The starting design was an antibody Fv set against the helices of a DUF664 domain-containing protein from a Gammaproteobacteria bacterium. All structures and binding effects here were model predictions, and experiments might show otherwise.

Target: MSAPPDDLLDQLLDLVDRLRRESADYLANPGDQQLWYNRGYANGMVLALRHLQQHDRLGDRLPDEPGAVDGHVSMPWGKAYRHGETVGRRETFEITGSKSS

Starting design: VH: EVQLQESGPSLVKPSQTLSLTCSVTGDSIDDDSWSWIRKFPGNKLEYMGYINPYGNTHYHPSLKSRISITRDTSKNQHYLQLSSVTTEDTATYYCANYNFDYWGEGTLVTVSA VL: DIVLTQSPATLSVTPGDSVSLSCRASQSFLLFGHWYQQKSHESPRLLIKYWRIRQSGIPSRFSGSGSGTDFTLSINSVETEDFGMYFCQQRRVRLLTFGGGTKLEIK

Folding the sequences together gives this model.
């Protein structure tokens, strides 16, 4: 499995950091679908990068807690989080030239 | 093979609601997000919005007060409604999947008195 | 909102010429940019994903490059079937924007 270029990884990690900063309070803002989507998207990126063995580059960027959104899964914002997560994972695999495992 | 086909009226009067249907064959609309895009007479493209596999929508901010995207999974169709149209809404309307790998043929809608 | 400015608006060339089409973004860090071709009376066709990844079935004369705010679609040795409109597009998460387009036409 070839490693992604360093400048691409830097840009991906910058995006993760920005999305997480902008959505840090998503749990306190039920009903804000964009905020929840952005948070999920960042989590999907982290999950994809972990699959790509980029643990050193990720550092302390951990996935969101597994149960963090469980109480919201039927609500529009919970669905937005899951959609964002699916897209963030898929697009991270695509942009790095990798196939999901 | 996935195919998309737009249908609806080609002429709409100002202040009416524009309603279009996108029929999808060759895949289930449950498995993707589905988008509407329009092309104005000056060759400008505008992304209008999408509906995701869970039924949630996201709209371009400039259209948010006038747009509705819905779906009927039993008919494998998704729909665009744009209310209070003006002549500025004259465009060719396309449906597409989320990644824009598949586009419909497009349908020209003219808004004219 | 991110604005994508394409230049030139029209590019007149002879088949065999090599050309570059520009897309400039109002903000940097645009990983999720794409190039589309649209010929007369056809739907848009995706050429390049993520500014540089050529899609299956797209001729190798097409390539994408750029970083920061400046992105380029290059066509090495234009063929007669390449004439038409070219659009850049970006997707910043759920916010999508198209550029104004560049018309590639025969001189």
């Amino acid at each position: 499995m070839s490693a992604p270029p360093d400048d691409l990884l830097d840009q991906l990690l910058d995006l993760v950091d920005r999305l997480r900063r902008e959505s840090a309070d998503y749990l306190a803002n039920p009903g804000d679908q964009q905020l929840w989507y952005n948070r999920g998207y960042a989590n999907g990126m982290v999950l994809a990068l972990r699959h790509l063995q980029q643990h050193d580059r990720l550092g302390d960027r951990l996935p969101d807690e597994p149960g963090a959104v469980d109480g919201h899964v039927s609500m529009p914002w919970g669905k937005a989080y899951r959609h964002g997560e699916t897209v963030g994972r898929r697009e991270t695999f695509e942009i790095t030239g990798s196939k999901s495992s | 093979e996935v195919q998309l086909q737009e249908s609806g009226p080609s002429l709409v009067k100002p202040s009416q609601t524009l309603s279009l249907t996108c029929s999808v064959t060759g895949d289930s609309i449950d498995d993707d997000s589905w988008s509407w895009i329009r092309k104005f007479p000056g060759n400008k493209l505008e992304y209008m919005g999408y509906i995701n596999p869970y039924g949630n929508t996201h709209y371009h901010p400039s259209l948010k007060s006038r747009i509705s995207i819905t779906r009927d999974t039993s008919k494998n169709q998704h729909y665009l409604q744009l209310s209070s149209v003006t002549t500025e809404d004259t465009a060719t309307y396309y449906c597409a999947n989320y990644n824009f790998d598949y586009w419909g043929e497009g349908t020209l809608v003219t808004v004219s008195a | 909102d991110i604005v994508l400015t394409q230049s030139p608006a029209t590019l007149s060339v002879t088949p065999g010429d090599s050309v570059s089409l520009s897309c400039r973004a109002s903000q940097s860090f645009l990983l999720f940019g794409h190039w589309y071709q649209q010929k007369s009376h056809e739907s848009p066709r995706l050429l390049i994903k993520y500014w540089r990844i050529r899609q299956s079935g797209i001729p190798s004369r097409f390539s994408g490059s750029g970083s920061g705010t400046d992105f380029t679609l290059s066509i090495n040795s234009v063929e007669t079937e390449d004439f038409g409109m070219y659009f850049c597009q970006q997707r910043r998460v759920r916010l999508l924007t198209f550029g104004g387009g560049t018309k590639l036409e025969i001189k």

Numbering runs sequentially along each chain; binder residues are marked VH or VL, and unmarked residues are the target's. VH gathered around H83 and reached P76 and V87. VL laid nonpolar side chains against L12, L15 and I95, formed salt bridges to E91 and E94, and set its third loop against Q34, Y37 and Y41. This design was the first lead.

The first variant changed L to I at VL position 31, which had packed on Q11 and L12, and K to A at VL position 49, which had formed a salt bridge with E94. The predicted hold was looser than the current lead's. No reliable pose emerged, though alanine could not have kept the charge pairing.

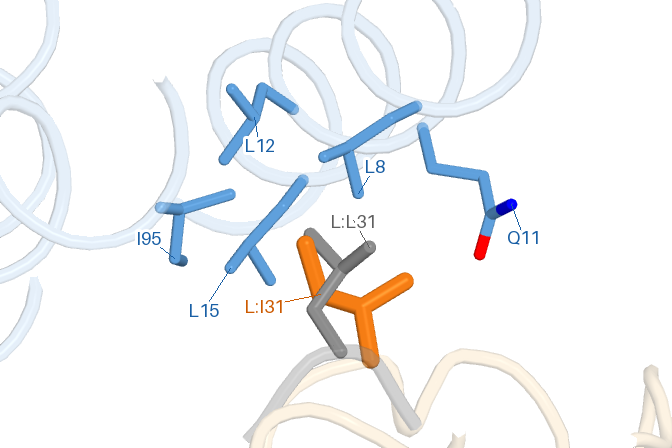
L to I at VL position 31 near Q11, L12 and I95, with old side chains in gray, new ones in orange and target residues in blue. Only one of the repeated predictions is pictured each time, with dashes for its possible hydrogen bonds; the discussion ignores those that don't recur across predictions.

In VH, Y to L at position 50 replaced a ring lying against H83, while P to S at position 53 and N to E at position 99 replaced residues grazing H83 and E94, respectively. The variant appeared to impair predicted binding severely. Its placement was uncertain, but losing the ring or adding an acid near E94 may have contributed.

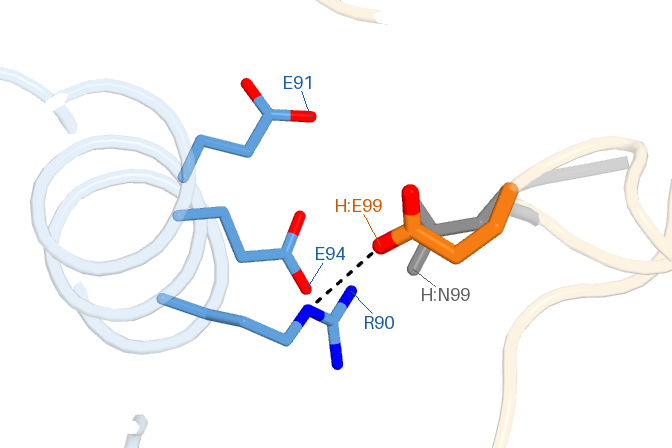
N to E at VH position 99, with R90, E91 and E94.

N to T at VH position 52 came with Y to K at VL position 50. The asparagine had hydrogen-bonded to H83; the tyrosine had hydrogen-bonded to E94 and packed on E94 and I95. The prediction was a regression from the current lead. The pose was unresolved, leaving the cause open.

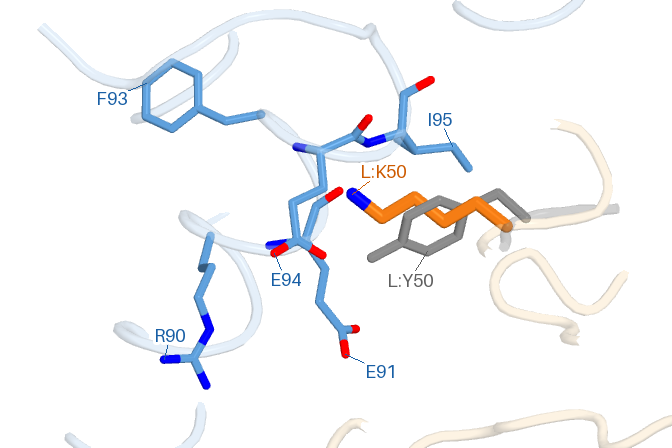
Y to K at VL position 50, overlaid on the earlier pose, with E91, E94 and I95.

The next variant combined Y to I at VH position 50, beside H83, F to P at VL position 29, which had brushed D14 and R18, and Y to F at VL position 50, beside E94 and I95. It likely ranked below the current lead as a binder. No dependable pose was found, although phenylalanine lacked the hydroxyl for bonding to E94.

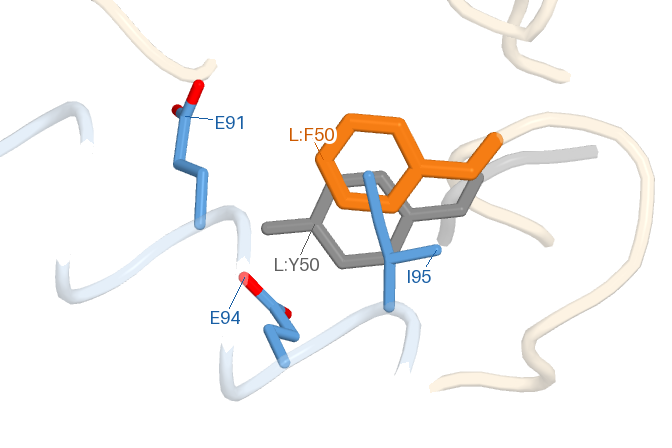
Y to F at VL position 50, with E91, E94 and I95.

Y to W at VH position 50, against H83, was paired with R to L at VL position 92, whose positive charge had sat near R18. The modelled hold stayed about as it was, and the lead was retained. Tryptophan still packed on H83, suggesting that another aromatic ring could serve there, while leucine removed the like charge but scarcely reached R18.

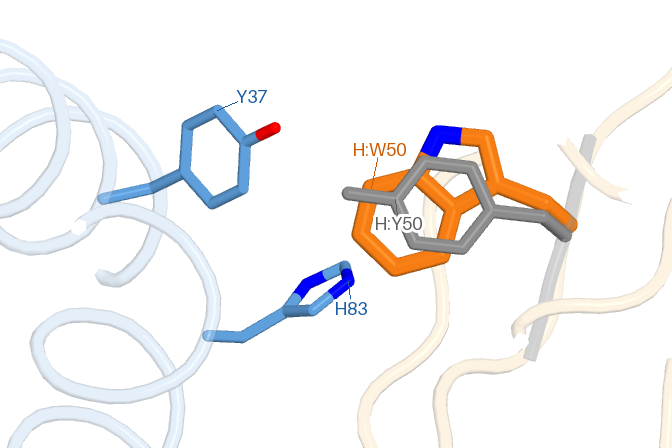
Y to W at VH position 50, with Y37 and H83.

In VL, V to G at position 93 removed a side chain packed on L19, Y37, N38 and Y41, and R to M at position 94 replaced one lying on Q34 and Y37. The pair appeared to improve predicted binding greatly and became the current lead. Glycine made only light contact, but VL M94 packed on Q33, Q34 and Y37 and hydrogen-bonded to Q34 through its backbone. Glycine's small size and flexibility may have let its uncharged neighbor settle in.

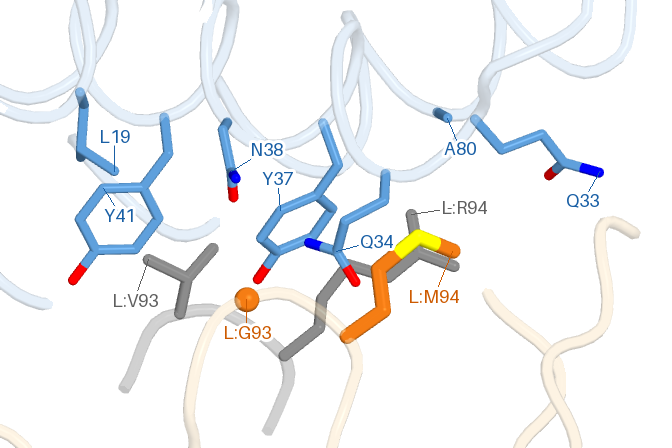
V to G at VL position 93 and R to M at VL position 94, with Q33, Q34, Y37 and N38.

Y to L at VH position 54 accompanied L to I at VL position 31. In the current lead, the tyrosine had packed on K79, R82 and H83 and hydrogen-bonded to T86; the leucine had touched Q11, L12 and I95. The computed result was a step back. VH L54 kept only K79, and VL I31 made no stable contact, suggesting that both sites depended on side-chain reach and shape.

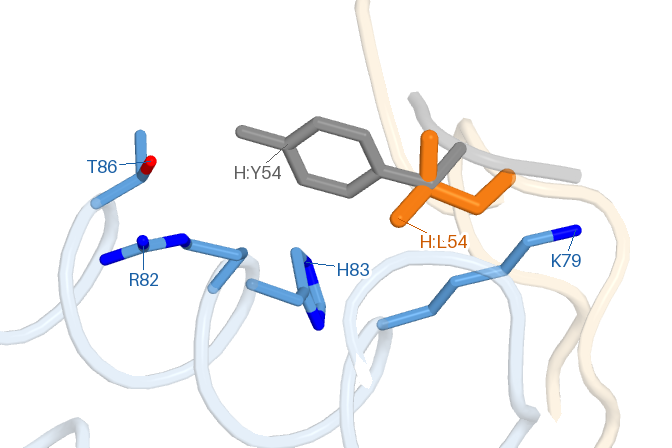
Y to L at VH position 54, with K79, R82, H83 and T86.

Another variant joined T to H at VH position 57, at the edge of Q33, with F to Y at VL position 32, on L15 and Y41, and Y to S at VL position 50, on E94 and I95. It was expected to bind less well than the current lead. The histidine stayed peripheral, and VL Y32 traded L15 for E91. Serine kept only I95, probably being too short to bond to E94.

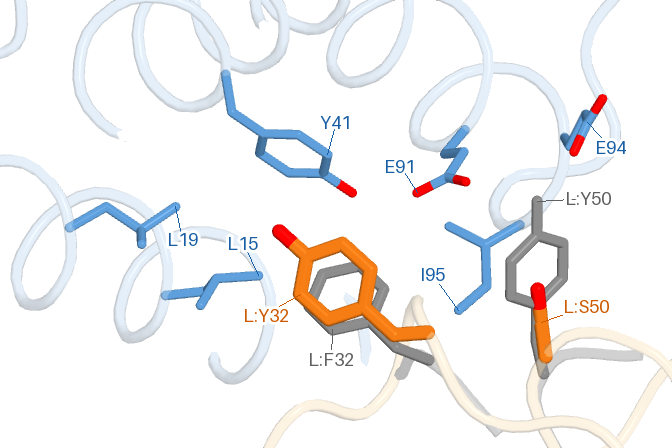
F to Y at VL position 32 and Y to S at VL position 50, with L15, Y41, E91, E94 and I95.

S to Y at VH position 33, a hydrogen-bond partner of H83, came with I to R at VL position 53, which had packed on I95. The predicted hold was far looser. Tyrosine bonded to and packed on H83, and arginine bonded to the I95 backbone, but VH Y98 lost H83 and VL M94 lost Q33. The larger side chains may have displaced these other contacts.

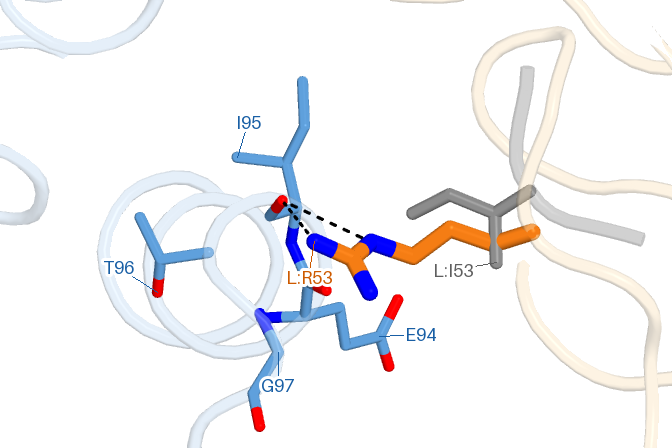
I to R at VL position 53, with E94, I95, T96 and G97.

P to V at VH position 53, which now rested on H83, was combined with G to Y at VL position 93, which had skimmed Q34, Y37 and N38. The changes appeared to weaken modelled binding. Valine lost H83 and tyrosine packed only on Q34, so the proline's fit, the glycine's compactness or both may have mattered.

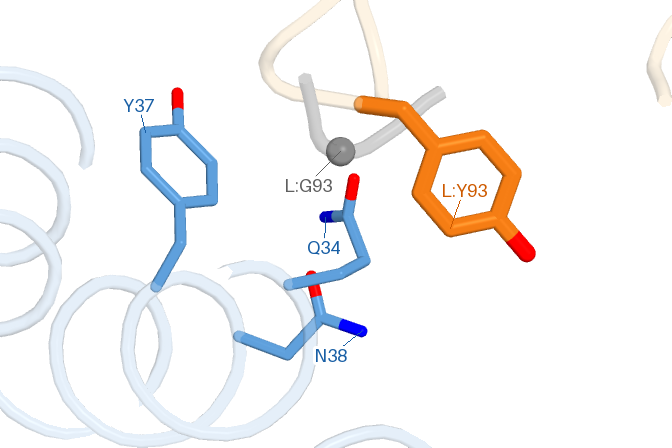
G to Y at VL position 93, with Q34, Y37 and N38.

N to D at VH position 56 replaced a residue hydrogen-bonded to Q33 and the P76 backbone. With it came F to L at VL position 32, on L15 and Y41, and R to Y at VL position 92, by now only grazing Q34. The variant was a predicted improvement and became the current lead. Aspartate lost those bonds but stayed against P76 and K79, and leucine kept Y41. VL Y92 hydrogen-bonded to R18 and E22 and packed on R18 and L19. A neutral ring with a hydroxyl plausibly suited that mixed surface, though its share was not isolated.

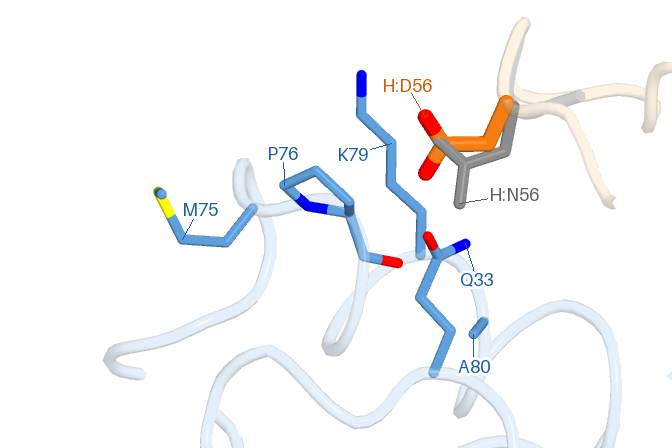
N to D at VH position 56, with Q33, P76 and K79.

The following variant took N to E at VH position 52, on H83, Y to W at VH position 54, on K79, R82 and H83, and Y to S at VL position 50, on E91, E94 and I95. It likely ranked far below the current lead as a binder. Glutamate kept H83, but tryptophan lost R82, serine retained only I95, and VH S33 lost its bond to H83. Both sides of the interface had apparently suffered.

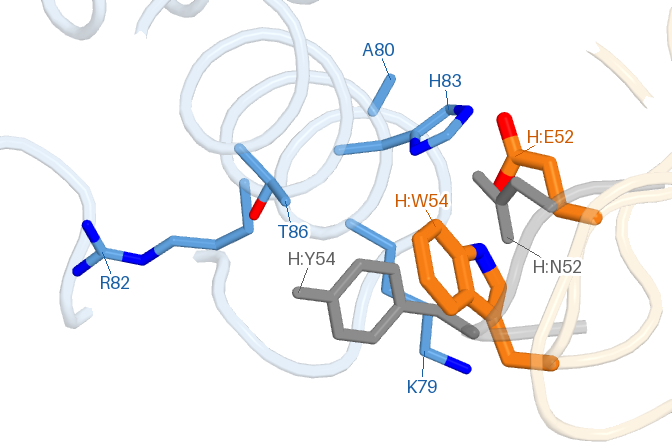
N to E at VH position 52 and Y to W at VH position 54, with K79, R82 and H83.

In VL, R to H at position 52, barely reaching L8, was paired with Y to W at position 92, bonded to R18 and E22. The computed hold was essentially unchanged, and the lead stood. Histidine made no lasting contact. Tryptophan gave up those bonds but packed on L15, R18 and L19 and gained a backbone bond to Q34, perhaps an even exchange.

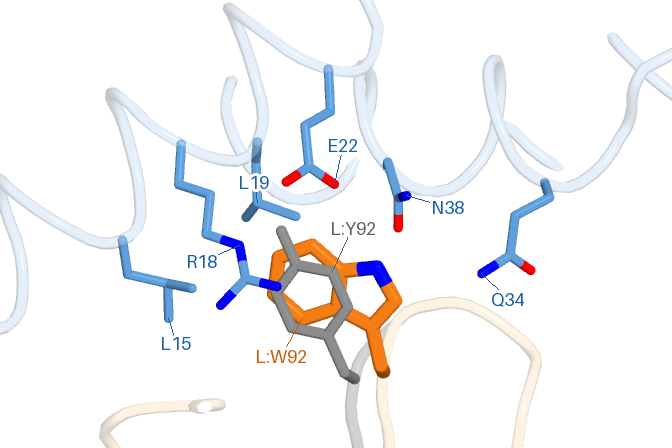
Y to W at VL position 92, with L15, R18, L19, E22 and Q34.

S to Y at VH position 33 and P to R at VH position 53 altered residues touching H83, while Y to R at VL position 50 replaced the ring on E91, E94 and I95. The combination appeared to impair predicted binding greatly. VL R50 formed a salt bridge with E94, but VH Y33 packed on H83 without a hydrogen bond and VH R53 found no steady partner. VH N52 and VH Y54 also lost contacts, suggesting crowding around H83.

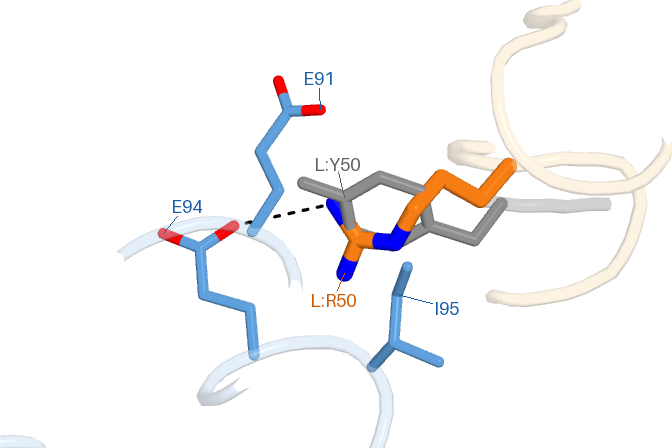
Y to R at VL position 50, with E91, E94 and I95.

D to Y at VH position 56, on P76 and K79, came with Y to R at VH position 98, on V87, and L to F at VL position 30, at the fringe of R18. The prediction was a regression from the current lead. Tyrosine exchanged K79 for Q33, arginine only brushed R90, and phenylalanine made no steady contact. Lost packing on V87 may have contributed, as may the separation of VL Y92 from R18.

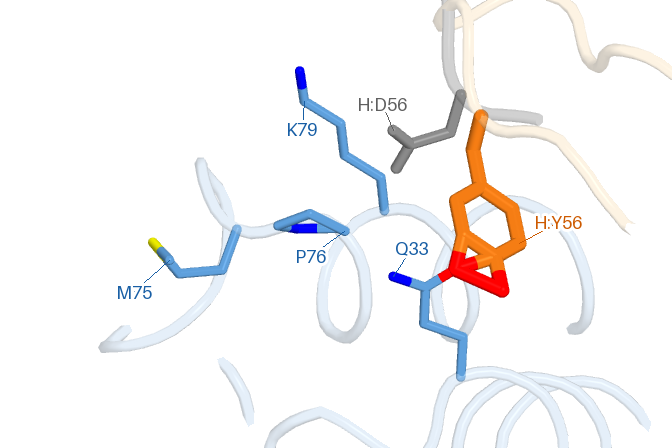
D to Y at VH position 56, with Q33, P76 and K79.

In VH, N to Y at position 52 replaced a residue packed on H83, and N to D at position 99 replaced one with no stable contact. The variant likely ranked above the current lead as a binder and was carried forward. Tyrosine spread over K79, A80 and H83 and hydrogen-bonded to Q33, while VH Y50 bonded to H83 as VH S33 let go. Aspartate formed a salt bridge with R90. These gains probably outweighed its proximity to the like charges of E91 and E94.

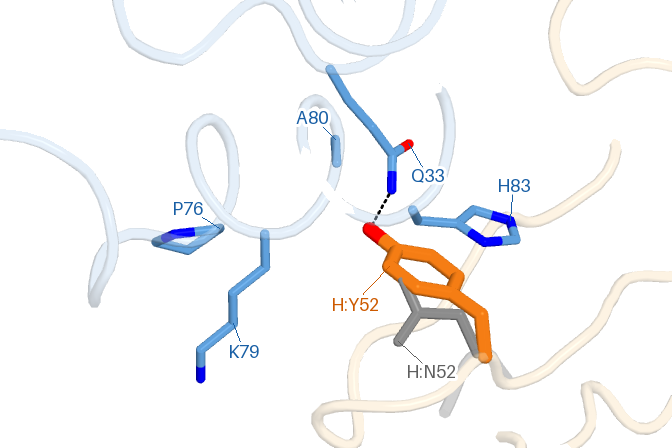
N to Y at VH position 52, with Q33, K79, A80 and H83.

In VL, K to Y at position 49 and Y to W at position 50 replaced, respectively, a salt-bridge partner and a hydrogen-bond partner of E94. The predicted hold was looser than the current lead's. Tyrosine made no stable contact and tryptophan packed only on E91 and I95, so leaving E94 without these partners was a likely cost.

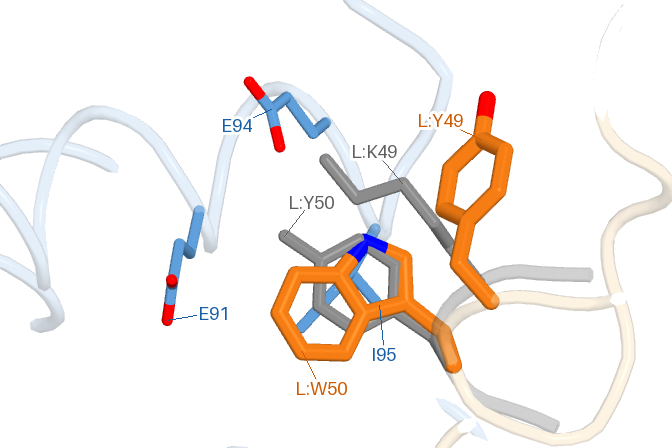
K to Y at VL position 49 and Y to W at VL position 50, with E91, E94 and I95.

The best design overall carried VH Y52, D56 and D99 with VL L32, Y92, G93 and M94. It was predicted to bind far better than the start, with a confidently modelled interface.

Final design: VH: EVQLQESGPSLVKPSQTLSLTCSVTGDSIDDDSWSWIRKFPGNKLEYMGYIYPYGDTHYHPSLKSRISITRDTSKNQHYLQLSSVTTEDTATYYCANYDFDYWGEGTLVTVSA VL: DIVLTQSPATLSVTPGDSVSLSCRASQSFLLLGHWYQQKSHESPRLLIKYWRIRQSGIPSRFSGSGSGTDFTLSINSVETEDFGMYFCQQRYGMLLTFGGGTKLEIK

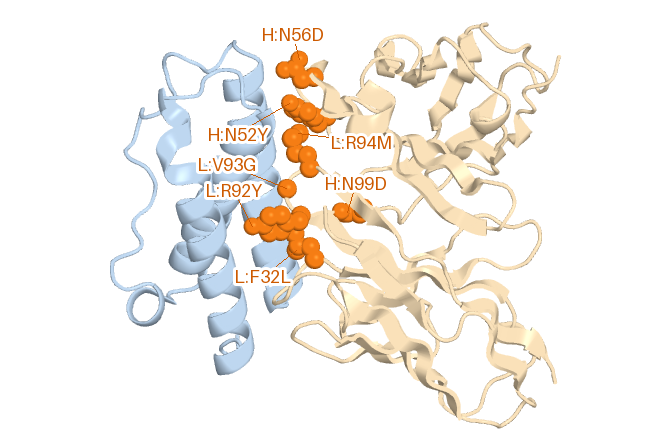
The final complex, with the target in pale blue, the binder in pale orange and side chains differing from the start as orange spheres.

The predictions favored aromatic rings at VH positions 50, 52, 54 and 98, covering K79 through V87, with VH P53 retained and an aspartate at VH position 99 facing R90. The acidic patch at E91 and E94 was best served by VL R91, VL K49 and the hydroxyl-bearing VL Y50. Leucines at VL positions 31 and 32 and VL I53 covered L12, Y41 and I95. The third VL loop did best with a large aromatic at position 92 against R18 and L19, glycine at 93, and methionine at 94 along Q33, Q34 and Y37.

The predictions disfavored variants that put bulk at VH position 33 or VL position 93, replaced VH Y50 with an aliphatic residue or VL L31 with isoleucine, or gave up VL K49 or VL Y50. Because changes always came in groups, these preferences remained inferences about each position.